Side-chain changes in a minibinder against a CheW-like domain

The target is a CheW-like domain-containing protein from Bacillota, and the sequence used here may be just one domain of it.

Target sequence: MDYIGTTEEAKKQYIVVKIGSEQYGIDISYIDNIVRMQKITRVPTSQFYFKGVINLRGEVIPVMSIRRKMGLEDDVYTGASRIIILKFEQKDALGIVVDEVKEVINLGSDEIDKLSHSSREAKEMFINGIGKNGDELVSLFDINAIIDEHETI

The site is built mostly from strands, with a short helical turn and a few loop residues alongside. It offers hydrophobic side chains, accessible backbone groups and charges of both signs. The binder is a 91-residue minibinder.

Starting sequence: NLVKVDVEIEKEPNKVTIRLKSKKSGNIVIIELHYINDKKIFLGLSLNGRSLEDILFKDEEIAKKAFDKMYEEVLEVMQQGKDDEIPKYFQ

In silico complex, binder last:
């Protein structure tokens, strides 16, 4: 078998999660860990989307509800629920609750439609693209926007 | 006697997929190993489209061993006709 070089453009990899009735893509480069639901310890806060903290191997990690940030009905935890641990550059880790982790997909630039951030709807403030996963569309999270909002807690 | 299980293995540059189908129940189990980079490898397990495992490994060799072990365990359980118990092992 002939070896073919590996210099082709890398596709971006996303973990597809379910939140409510829709699917969302999270750029896997921001994901440090995926953990099962565990007790979230409540702490006083002014932020309505903040669920509390978890202790993960000695690290105290804040956990937020993406459902609340997007104006959806509050979280209902099931055996499929997960906390996605995001870590970006030198910023502190942040956990987000998702209803289910579905799969990893690879998207090239021709499979991603970028979105303009001209809308004021909460849902659209955290989406910066639409990915084409076969016949399905997957809204792509703007992780920087999500992380930046968290820092105001 | 053991239940016959159809096994299909698909290899792609960044992904290995094993599809197992029970000839008795018709259940379909999918085990996937995704190579993101040397420090980020995703291992997934689903039963009839329902995700049961979603582990992110930081070591390729550990991920490969977990993938191989998961395949062996799932195949054994399915061959024994006990595929309805698979969620109990991973939930």
């Amino acid at each position: 078998m002939d070896y073919i070089g590996t210099t082709e453009e890398a596709k971006k990899q996303y973990i597809v999660v379910k939140i409510g009735s829709e699917q969302y893509g999270i750029d896997i480069s921001y994901i440090d860990n995926i953990v099962r639901m565990q007790k979230i310890t409540r702490v006083p806060t002014s932020q309505f989307y903040f669920k509390g903290v978890i202790n993960l191997r000695g690290e105290v990690i804040p956990v937020m509800s993406i459902r609340r940030k997007m104006g959806l009905e509050d979280d209902v935890y099931t055996g499929a629920s997960r906390i996605i641990i995001l870590k970006f550059e030198q910023k502190d880790a942040l956990g987000i609750v998702v209803d289910e982790v579905k799969e990893v997909i690879n998207l090239g630039s021709d499979e991603i439609d970028k979105l303009s951030h001209s809308s004021r709807e909460a849902k659209e403030m955290f989406i910066n693209g639409i990915g084409k996963n076969g016949d399905e569309l997957v809204s792509l999270f703007d992780i920087n926007a999500i992380i930046d909002e968290h820092e105001t807690i | 006697n053991l239940v016959k299980v159809d096994v299909e293995i698909e290899k792609e540059p960044n992904k290995v997929t094993i599809r197992l189908k029970s000839k008795k129940s018709g259940n379909i189990v999918i085990i996937e190993l995704h190579y993101i980079n040397d420090k980020k490898i995703f291992l997934g397990l689903s039963l009839n489209g329902r995700s049961l495992e979603d582990i992110l490994f930081k070591d390729e060799e550990i991920a490969k061993k977990a993938f191989d072990k998961m395949y062996e365990e799932v195949l054994e359980v399915m061959q024994q006709g006990k595929d309805d118990e698979i969620p109990k092992y991973f939930q």

All structures and outcomes here are computed, not measured, and rankings reflect how a model rates each predicted interface.

At the start, binder His34, Ile36, Phe42 and Leu56 cover a largely hydrophobic surface that includes target Ile28, Ile31, Ile34, Val101 and Val104. Around them, binder Glu53, Asp54 and Lys58 form salt bridges with target Arg36, Arg82 and Asp32, respectively. Each step makes one or more changes to the parent sequence, meaning the best binder so far, and is judged against it.

Step 1, Leu52Phe, ranks worse than the parent sequence. Binder Leu52, in the fifth strand, only brushes target Arg36 and Arg82. With phenylalanine there, the model cannot place the binder with confidence. The larger, stiffer ring may fit poorly, but there are no reliable new contacts against which to check that idea.

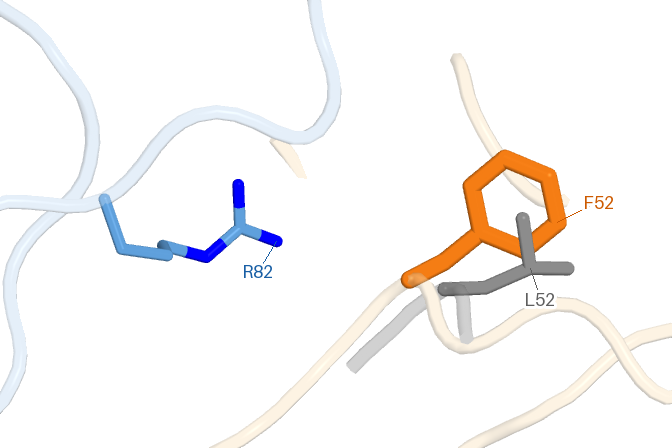
Leu52Phe is shown near target Arg82, with the old side chain in gray, the new one in orange and the target residue in blue. These views use one predicted model apiece and draw its polar contacts as dashes; the text goes by what most predictions agree on, which may be fewer bonds.

Step 2, Gln91Ile, scores far below the parent sequence. Gln91 is the binder's terminal residue and makes only glancing contact with target Arg36 and Gly79. The variant has no dependable docked structure. A hydrophobic side chain may be unwelcome beside a charged group, although such faint contacts do not explain so large a drop.

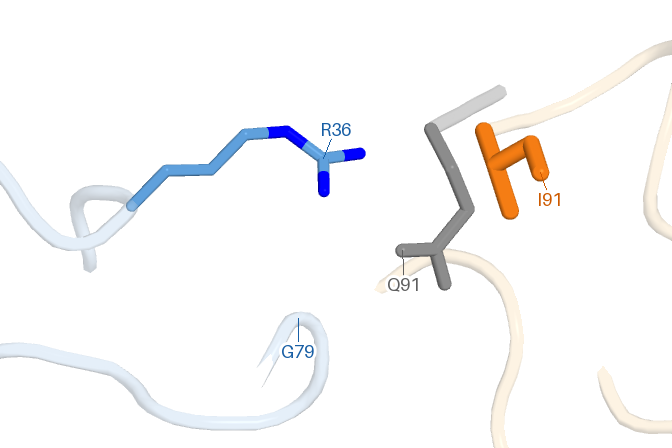
Gln91Ile is shown with target Arg36 and Gly79.

Step 3, Arg50Tyr + Phe90Trp, is predicted to destabilize the complex greatly. Binder Arg50, in the fifth strand, just reaches target Glu100, while the backbone of binder Phe90, in the second helix, hydrogen-bonds to target Arg36. Afterward the binder's placement is uncertain. Removing a positive charge near a glutamate could be costly, as could a bulkier ring that displaces the helix, and this step cannot separate the two.

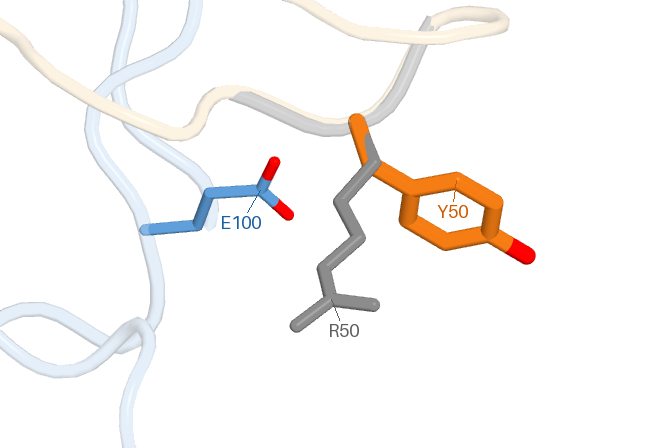
Arg50Tyr is shown beside target Glu100, with the variant laid onto the pose of the parent sequence.

Step 4, His34Arg + Leu56Tyr, is far inferior by the score. In the parent sequence, binder His34 in the third strand rests on target Val104, and binder Leu56 in the fifth rests on target Ile31. The model finds no convincing arrangement for the variant. Both replacements bring longer side chains with charged or polar ends to hydrophobic partners, so either might spoil the fit.

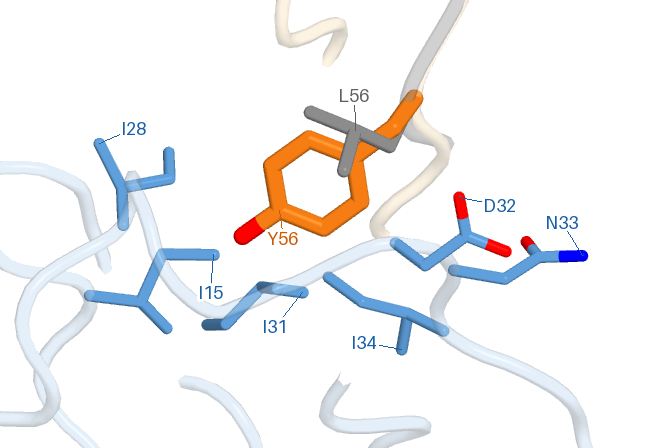
Leu56Tyr is overlaid on the pose of the parent sequence, among target residues including Ile28, Ile31 and Ile34.

Step 5, Glu53Phe, is predicted to be very harmful. Binder Glu53, in the fifth strand, forms a salt bridge with target Arg36. Phenylalanine has no charge with which to do the same, and the variant yields no trustworthy pose. The likely lesson is that this part of the target favors an acidic partner.

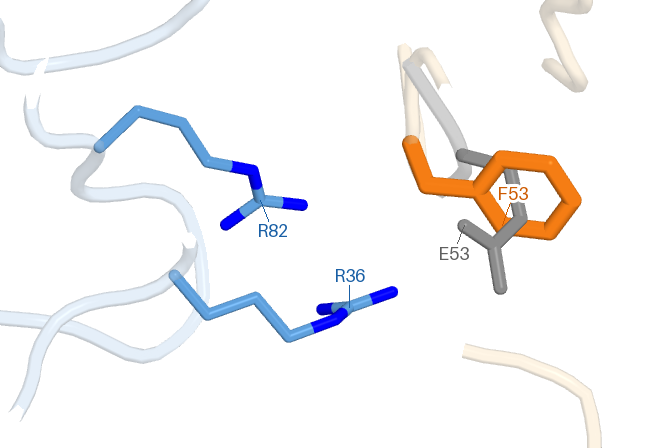
Glu53Phe is shown with target Arg36 and Arg82, with the variant superimposed on the pose of the parent sequence.

Step 6, His34Tyr + Tyr35Lys, ranks far worse. Of these neighbors in the binder's third strand, His34 lies against target Val104, whereas Tyr35 hardly meets target Gln13. How the variant would dock is unresolved. A larger ring might crowd the valine, or the loss of a strand-favoring tyrosine might unsettle the binder's own sheet.

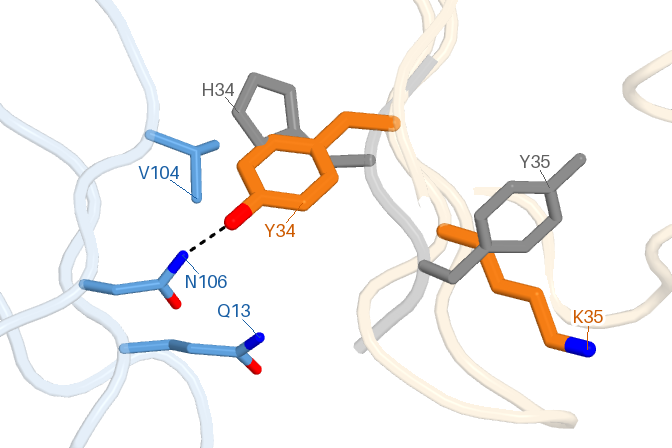
His34Tyr + Tyr35Lys is shown with target Gln13, Val104 and Asn106.

Step 7, Ile36Thr + Lys40Val, scores far below the parent sequence, which is still the starting design. Binder Ile36, in the third strand, packs against target Gln13 and Ile28. Binder Lys40, in the fourth, hydrogen-bonds to the backbone of target Ile28, Ser29 and Ile31. The variant's pose is too uncertain to read. Threonine offers less hydrophobic surface and valine's side chain cannot donate hydrogen bonds, so both changes are plausible causes.

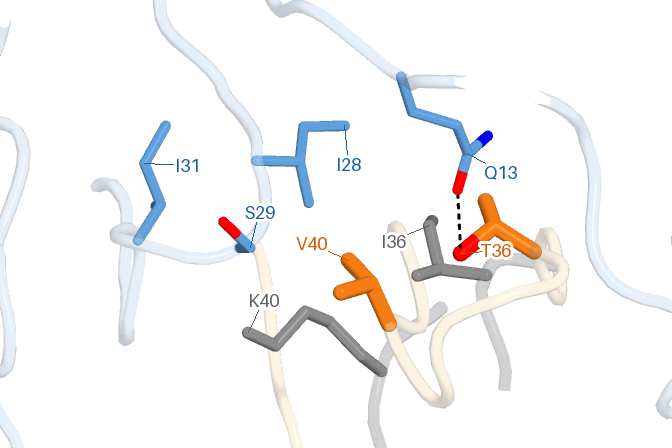
Ile36Thr + Lys40Val is shown with target Gln13, Ile28, Ser29 and Ile31.

Step 8, Arg50Lys + Asp54Ala, is predicted to stabilize the complex greatly. Where binder Arg50 only grazes target Glu100, Lys50 forms a salt bridge with it. Further along the fifth strand, binder Ala54 keeps the aspartate's packing against target Val101 but gives up its packing and salt bridge with target Arg82, which now pairs with binder Glu53. Binder Ile36 also gains contact with target Val104, while binder Phe42 loses target Ile15.

A small nonpolar side chain may suit the valine better than a carboxylate does, especially when a neighbor can take over the charge pairing. The new lysine contact could matter as much, so neither change earns the credit alone. Both are carried forward.

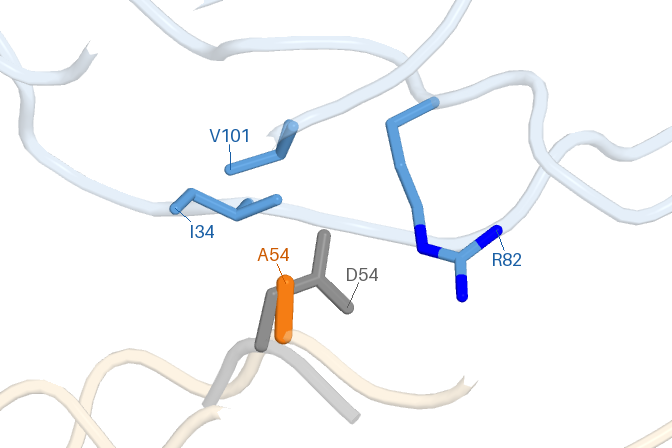
Asp54Ala is shown with target Ile34, Arg82 and Val101.

Step 9, Leu52Val, ranks better and joins the parent sequence. Going into this step, the backbone of binder Leu52 hydrogen-bonds to target Arg36; with valine, the partner is target Arg82. Since these are main-chain contacts, the side chain probably acts indirectly. Valine is compact and favors strands, and a preference for a small residue here would also fit the loss with phenylalanine in step 1.

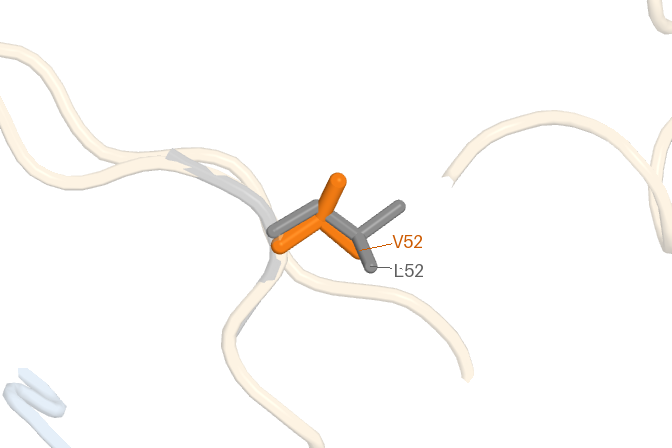
Leu52Val is shown with no target residue close enough to be drawn.

Step 10, Glu60Leu + Val77Leu, scores above the parent sequence, and both changes are kept. The two positions lie in the binder's first helix, and neither has a lasting contact with the target before or after. The salt bridge from binder Lys50 to target Glu100 registers anew, which suggests that it comes and goes between models. Leucine favors helices and might steady the fold, but direct contacts do not explain the gain.

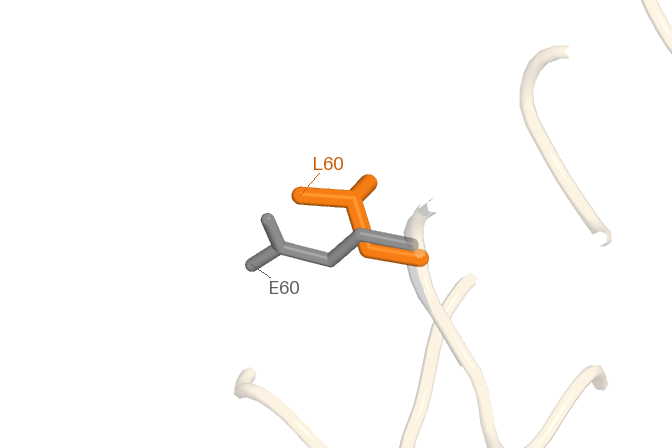
Glu60Leu is shown, with no target residue near enough to appear.

Step 11, His34Glu + Ala54Ser, is inferior by the score. Binder Glu34 still touches target Val104 and adds a hydrogen bond to target Asn106. Binder Ser54 still touches target Val101 and adds a hydrogen bond to its backbone. Elsewhere, binder Leu56 gains contact with target Ile31, and a like-charge approach between binder Glu32 and target Glu103 disappears. However, binder Lys50 loses both its packing and its salt bridge with target Glu100. That loss, or the cost of stripping water from polar groups beside valines, may outweigh the added bonds.

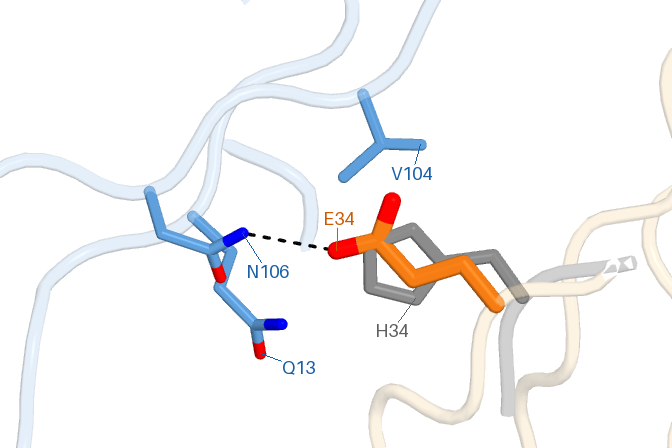
His34Glu is shown with target Gln13, Val104 and Asn106.

Step 12, Lys40Gly + Lys50Ile, is predicted to be strongly harmful. Binder Gly40 retains none of the lysine's hydrogen bonds to the backbone of target Ile28, Ser29 and Ile31. Binder Ile50 merely skims target Glu100, with no salt bridge. The binder shifts on the target, so that its Lys39 packs against and hydrogen-bonds to target Ser29, and the backbone of its Val52 bonds to target Arg36. These substitutes apparently fall short, though the share of the loss due to each lysine is unknown.

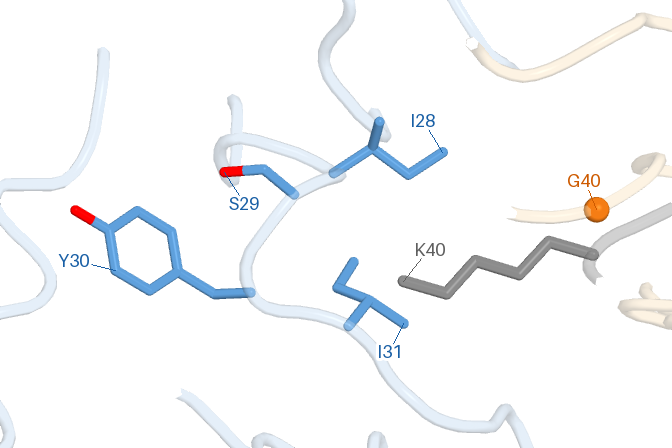
Lys40Gly is shown with target Ile28, Ser29, Tyr30 and Ile31.

Step 13, Gly49Lys + Lys58Arg, scores about level with the parent sequence, which stays as it is. Both positions are in binder loops. Lys49 keeps the main-chain hydrogen bond that glycine makes to target Lys102. Binder Arg58, like the lysine it replaces, forms a salt bridge with target Asp32 and hydrogen-bonds to its backbone. The pair is probably harmless because one contact needs no particular side chain and the other retains a positive donor.

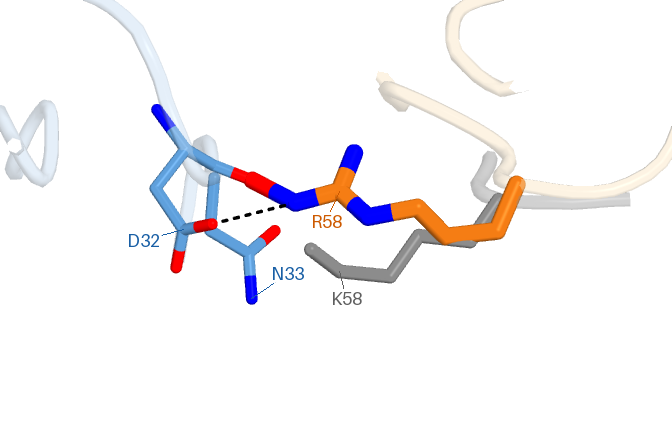
Lys58Arg is shown with target Asp32 and Asn33.

Step 14, Glu53Phe, now made in the current parent sequence, ranks far worse. Binder Glu53 forms salt bridges with target Arg36 and Arg82, whereas the phenylalanine scarcely reaches either. Binder Lys50 also loses its hold on target Glu100, and binder Glu32 is no longer close to target Glu103. Together with step 5, this isolates the same change in two backgrounds and supports the inference that the arginines need a negative partner.

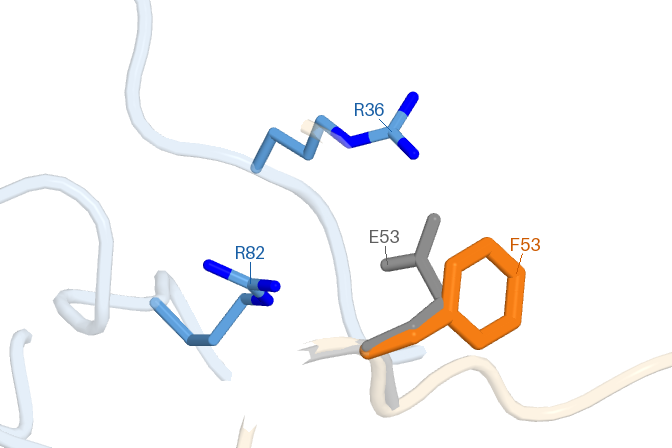
Glu53Phe is shown beside target Arg36 and Arg82.

Step 15, Ser51Arg, is predicted to destabilize the complex severely. Binder Ser51, in the fifth strand, packs against target Glu100, bonds to it through the binder's main chain, and hydrogen-bonds to the backbone of target Val101. Arginine preserves all of this and also reaches the backbone of target Lys102. Binder Val52 gains a main-chain bond to target Arg36, and binder Leu56 meets target Ile31. Yet binder Gly49 loses its bond to target Lys102, and binder Phe42 and Glu32 both part from target Glu103. The long side chain may wedge this edge of the interface apart, although the contacts alone do not account for the size of the loss.

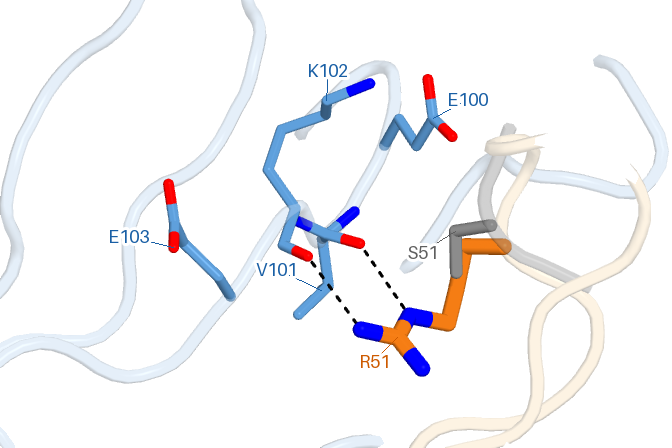
Ser51Arg is shown with target Glu100, Val101, Lys102 and Glu103.

The best design overall is the one from step 10. It carries Arg50Lys + Leu52Val + Asp54Ala + Glu60Leu + Val77Leu, ranks far better than the start and has a confidently predicted interface.

Final sequence: NLVKVDVEIEKEPNKVTIRLKSKKSGNIVIIELHYINDKKIFLGLSLNGKSVEAILFKDLEIAKKAFDKMYEEVLELMQQGKDDEIPKYFQ

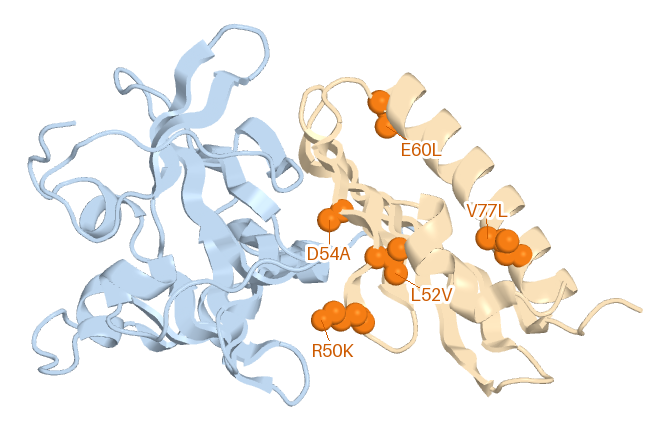
The whole final complex is shown with the target in pale blue, the binder in pale orange and the side chains that differ from the start as orange spheres.

The predictions favor a binder that covers the target's hydrophobic surface with closely fitting side chains. Binder Phe42 lies on target Ile34, Val101, Glu103 and Val104, flanked by binder His34, Ile36, Ala54 and Leu56. Phe42 is never varied, so its role rests on the modelled contacts alone. Variants with larger or more polar residues at the flanking positions rank worse, though always as part of paired changes.

Around that patch, the predictions favor an acid at binder position 53 for target Arg36 and Arg82, which is the best-supported preference. They also favor lysine at binder position 40 for the backbone of the target's helical turn, lysine at 50 for target Glu100, and either lysine or arginine at 58 for target Asp32, all on the evidence of paired changes. Compact residues suit binder positions 51, 52 and 54, and leucines at 60 and 77 help as a pair away from the interface. The changes to avoid, by these predictions, are added bulk at binder positions 51 and 52, nonpolar replacements for the charges at 40, 50 and 53, and isoleucine in place of the terminal glutamine.